Substitutions in a minibinder against a bacterial CCHC-type domain-containing protein

The target is a bacterial CCHC-type domain-containing protein, with this sequence: MFRCLSSCCKKKKIKEVYVLKLEYNNYYVGESNDVKRRIWLHENGNGSAWTKKYNVIEQQNTITKKQKHLWELSETLQQIALHGINNVRGSMFTNPNFLSKQEKIMAAQLFCEMNNFCRKCGKSGHFIGSCHSNDKAEWVSKFGGELEFNKSPSIRKCLNCSKDITLSPNYYKYCQDCFKK

The starting binder has this sequence: MDEIVEEFLRLMERLLNDPDFTEEEVRKAFAELMKKVEQDHDDDDEEDRKRLKRLIRIFFPFAIEFVAERKQ

All structures and binding outcomes described here come from computation, not from measurement.

The first variant, D48E in the binder's third helix, is predicted to bind about as well as the starting design. The aspartate lies against target H69 and hydrogen bonds to it, while the longer glutamate keeps the contact without the bond. That bond seems to contribute little, and the starting design remains the parent.

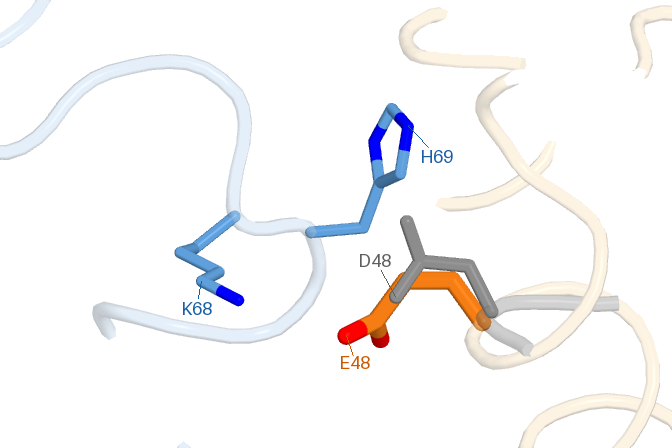
D48E beside target K68 and H69, with the old side chain in gray, the new one in orange and target residues in blue. Dashes in these pictures mark polar contacts in a single prediction; only those that persist from model to model count as bonds in the text.

L16N+R54Y is predicted to bind far more weakly. L16, in the binder's first helix, nestles against target F93, E103 and M106, and asparagine retains only E103. In the third helix, tyrosine trades R54's salt bridge to target E113 for hydrogen bonds to E113 and R119. Losing either the hydrophobic contacts or the charge pair could be costly, and this variant cannot separate them. Neither substitution is kept.

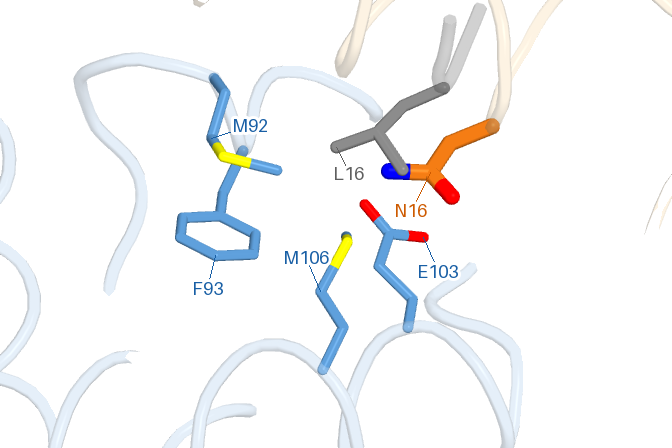
L16N with target M92, F93, E103 and M106.

E23Q, in the second helix, leaves predicted binding essentially unchanged. The glutamate only grazes target N170 and the glutamine has no consistent partner, so the charge here probably matters little. The parent stays.

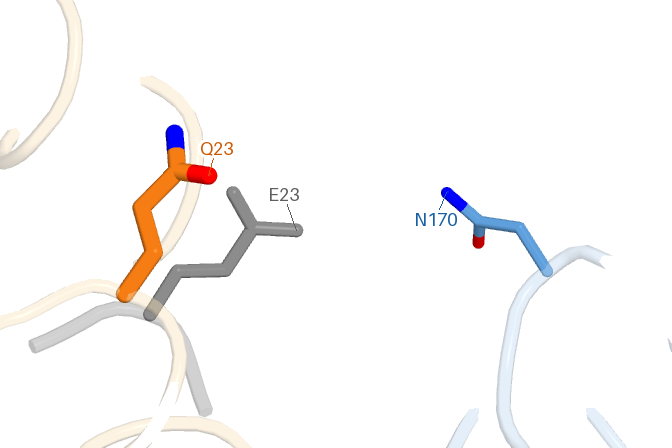
E23Q near target N170.

R54Y alone is computed to be unfavorable and is dropped. The tyrosine now leaves target E113 and lies against R119, making a hydrogen bond, while binder I58 loses its own contact with R119. A neutral ring appears to be a poor exchange for a positive charge beside a glutamate. The penalty is smaller than for L16N+R54Y, which suggests that the asparagine did additional harm there.

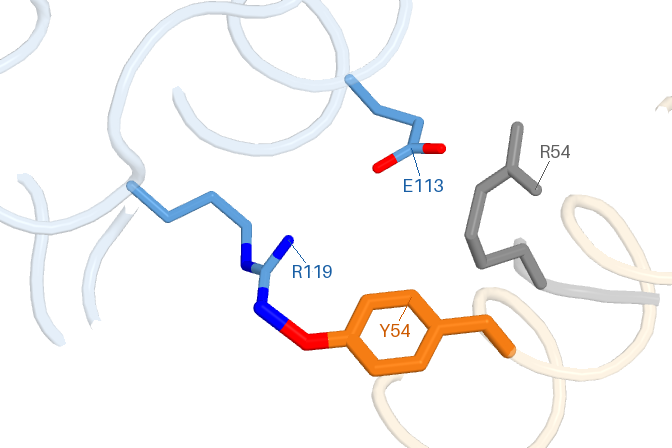
R54Y with target E113 and R119.

With E69D, late in the third helix, the binder is predicted to bind much as before. Both acids hydrogen bond to target Q102, so the shorter side chain seems able to do the same job. The parent keeps E69.

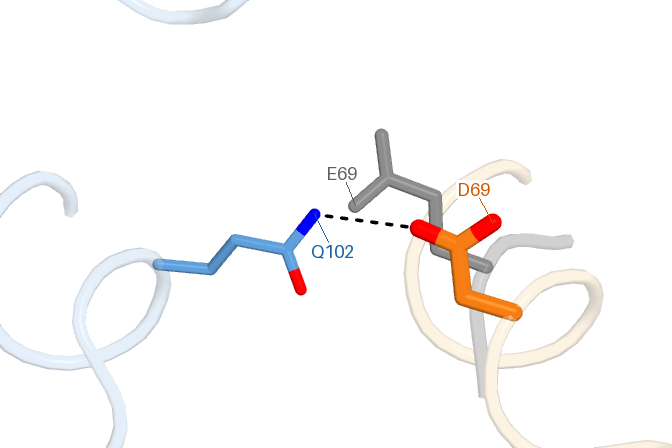
E69D next to target Q102.

L55E is computed to be strongly unfavorable. The leucine, in the third helix, rests against target E113, whereas the glutamate finds no stable partner. Binder R51 also loses target M114, and binder D2 its hydrogen bond to H69. The likely problem is that an acid replaces a nonpolar surface right beside another acid. L55 is retained.

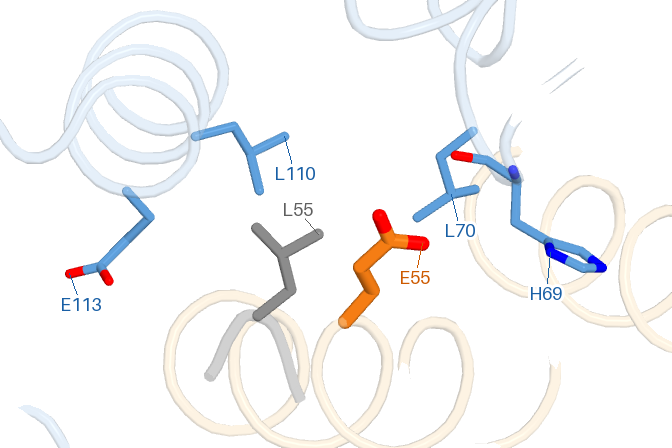
L55E among target H69, L70, L110 and E113.

The double substitution E6I+F66I is predicted to bind worse than the parent. In the first helix, isoleucine removes E6's salt bridge to target K15 and offers nothing in return. In the third, F66 leans on target E103, which the smaller isoleucine hardly reaches. Either loss could account for the result, and both substitutions are discarded.

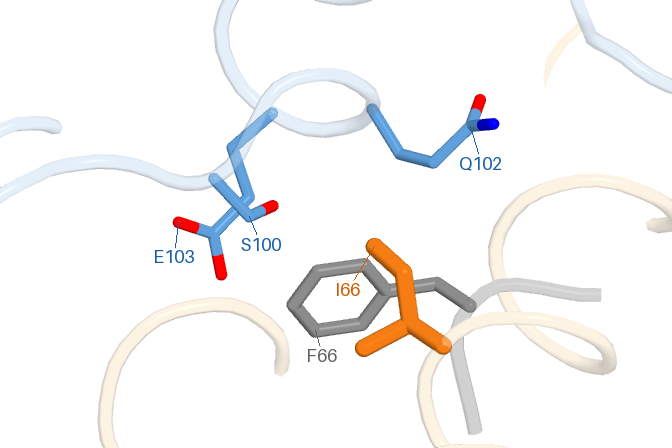
F66I with target S100, Q102 and E103.

P61F, in the third helix, is predicted to bind more weakly. The proline contacts target P153, and phenylalanine adds F149 and T166. Elsewhere, binder R51 and L55 gain contacts, but the first helix loses its links from E6, L9 and E13 to target K15, L73 and M92. Perhaps the large ring, or removing the proline, changes how the helices sit together, so that local gains are paid for at a distance. The parent is unchanged.

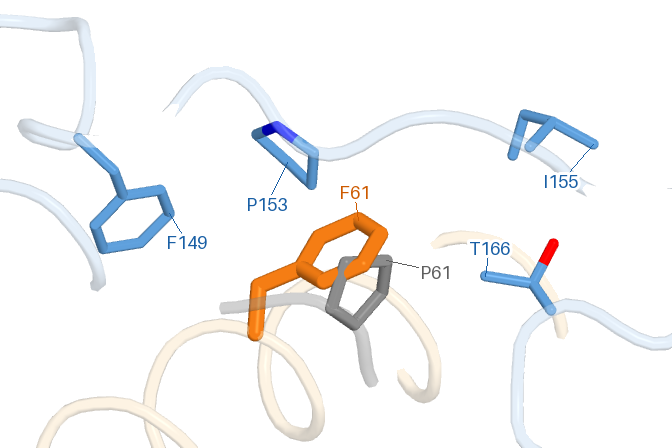
P61F with target F149, P153, I155 and T166.

R27K makes no appreciable difference to predicted binding. From the second helix, the arginine hydrogen bonds to target N170 and the backbone of T166 and S168, and touches P169, but it also sits near the like charge of R156. Lysine keeps none of these contacts. Either the network is worth little or relief from repulsion offsets its loss. R27 stays in the parent.

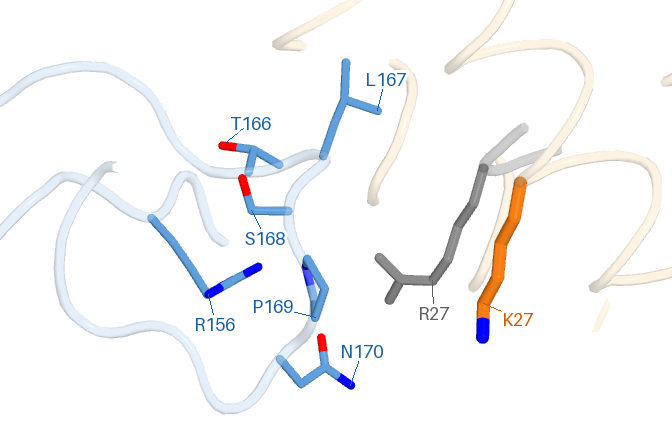
R27K with target R156, T166, L167, S168, P169 and N170.

A31I, also in the second helix, is computed to be roughly neutral. Isoleucine makes a proper contact with target L167, which alanine only brushes, while binder R27 loses its hydrogen bond to the S168 backbone. Extra hydrophobic surface on this side seems to buy little, and it is not carried forward.

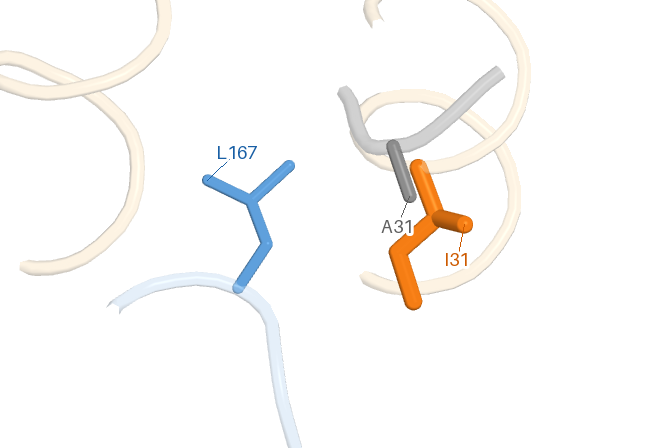
A31I beside target L167.

L16K+E65H is predicted to bind much worse. Lysine gives up the leucine's contacts with target F93 and M106 for a salt bridge to E103 and a hydrogen bond to the M92 backbone. In the third helix, histidine loses E65's salt bridge to target K151, though it still touches that residue and hydrogen bonds to Q102. The binder shifts, and its L9 and E13 come away from target L73 and M92. Both polar replacements of L16 thus occur in very poor variants, which suggests a need for a hydrophobic side chain, although neither is tested alone. The pair is set aside.

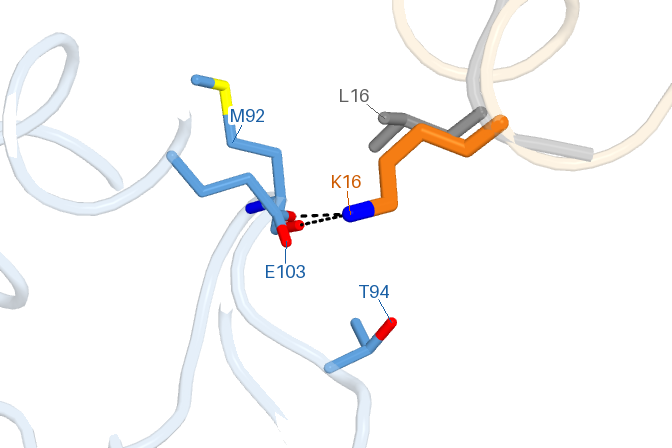
L16K with target M92, T94 and E103, the old binder laid onto the new pose.

For L9D, predicted binding is far weaker. This first-helix leucine meets target L73, and aspartate makes no lasting contact. Again the binder shifts: its L55 and I58 gain contacts, but D2, V5 and E6 lose theirs with target H69, L70 and K15. A charge facing a leucine is plausibly too costly to bury, loosening that end of the helix. The parent keeps L9.

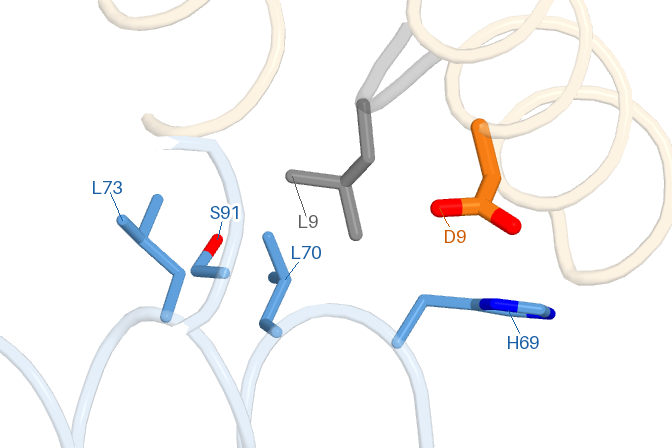
L9D among target H69, L70, L73 and S91.

D2E, at the start of the first helix, is predicted to bind neither better nor worse. The aspartate touches and hydrogen bonds to target H69, while glutamate only skims H69 and K15. As at binder position 48, a hydrogen bond to this histidine appears dispensable, and the parent stands.

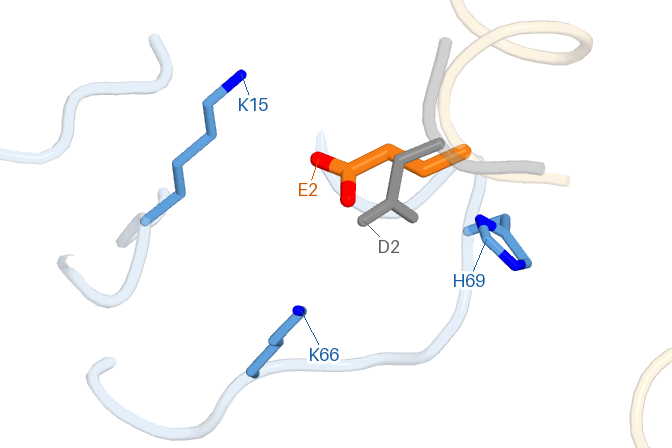
D2E near target K15, K66 and H69.

F62L, in the third helix, is predicted to bind more tightly. The phenylalanine contacts only target F149, whereas leucine keeps F149 and also reaches M106 and Q109. Binder I58 and F59 gain contacts with target E113, and binder E65 with F149, while binder E13, F60 and P61 lose theirs with T94, T166 and P153. The smaller, branched side chain may let the third helix settle better against the target helix bearing M106, Q109 and E113. This variant becomes the parent.

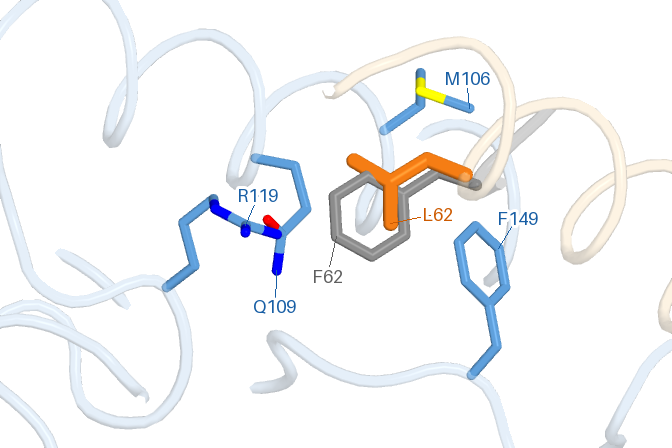
F62L with target M106, Q109, R119 and F149, the old binder laid onto the new pose.

On that background, E13R+F59M is computed to be favorable. Arginine preserves the first helix's contact with target M92 and adds a hydrogen bond to the S91 backbone. In the third helix, methionine keeps the phenylalanine's contacts with target M106 and L110 but gives up Q109 and E113. Binder F8 now reaches M92, and binder R51 gains a salt bridge and a backbone hydrogen bond to E113, although binder F66 and E69 lose links to F149 and N150. The arginine's reach or the methionine's flexibility could explain the gain, but neither is isolated. Both join F62L in the new parent.

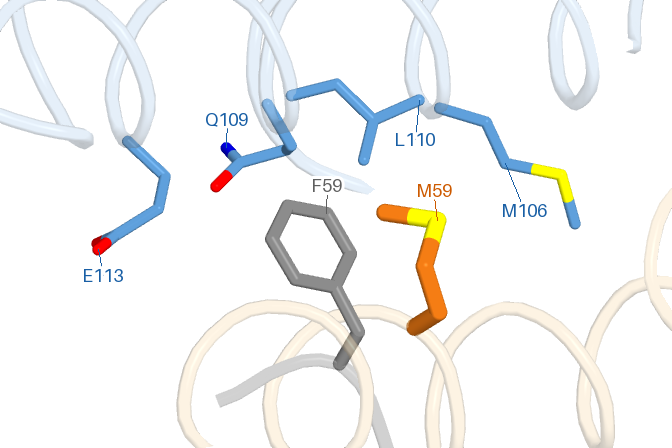
F59M with target M106, Q109, L110 and E113.

D48E, tried on this parent, is again predicted to bind about equally well. Here the aspartate simply touches target H69, and glutamate adds a hydrogen bond to its backbone. Gaining a bond at this position seems to matter as little as losing one, so D48 remains.

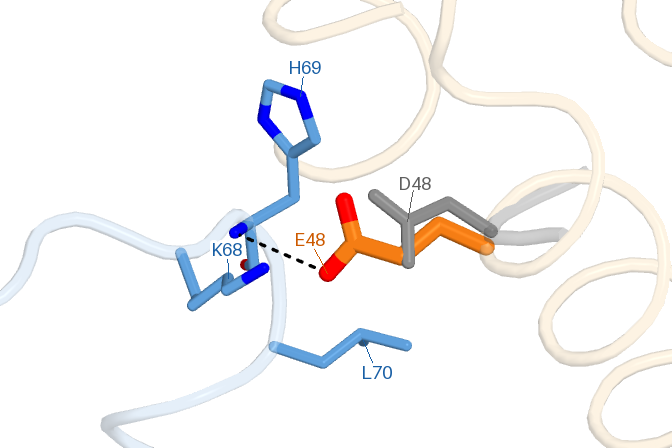
D48E with target K68, H69 and L70.

The best design is E13R+F59M+F62L, which is predicted to bind far better than the starting binder and has a confidently modelled interface. Its sequence is: MDEIVEEFLRLMRRLLNDPDFTEEEVRKAFAELMKKVEQDHDDDDEEDRKRLKRLIRIMFPLAIEFVAERKQ

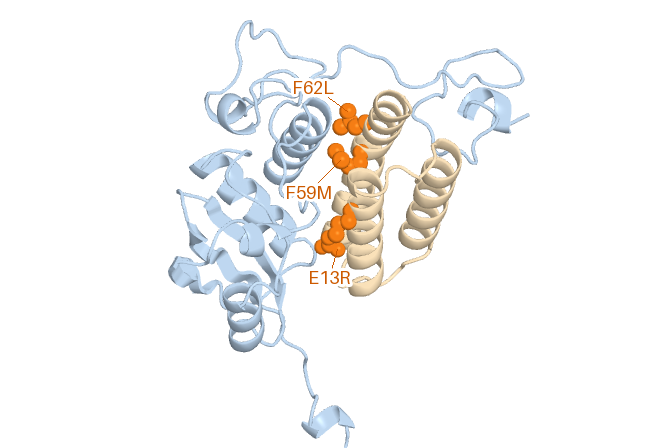
The whole final complex, with the target in pale blue, the binder in pale orange and the side chains that differ from the start as orange spheres.

Against this target, the predictions favor a hydrophobic face built from the binder's first and third helices. Leucine suits binder positions 9 and 55, which across the models face target L73 and the patch of L70, E113 and M114. It probably also suits position 16, against target F93 and M106. At binder position 62, leucine is preferred to phenylalanine and bridges target M106, Q109 and F149. Methionine at 59, over target M106 and L110, is favored together with arginine at 13, by target S91 and M92. Beside this face, the predictions favor keeping binder R54 paired with target E113, which binder R51 also engages.

The substitutions to avoid, by these predictions, are acids at binder positions 9 and 55, tyrosine at 54, phenylalanine at 61, the E6I+F66I pair and, with less certainty, polar residues at 16. Binder positions 2, 23, 27, 31, 48 and 69 tolerate the modest changes tried but gain nothing from them. The fit of the hydrophobic face appears to count for more than any extra contact around its rim.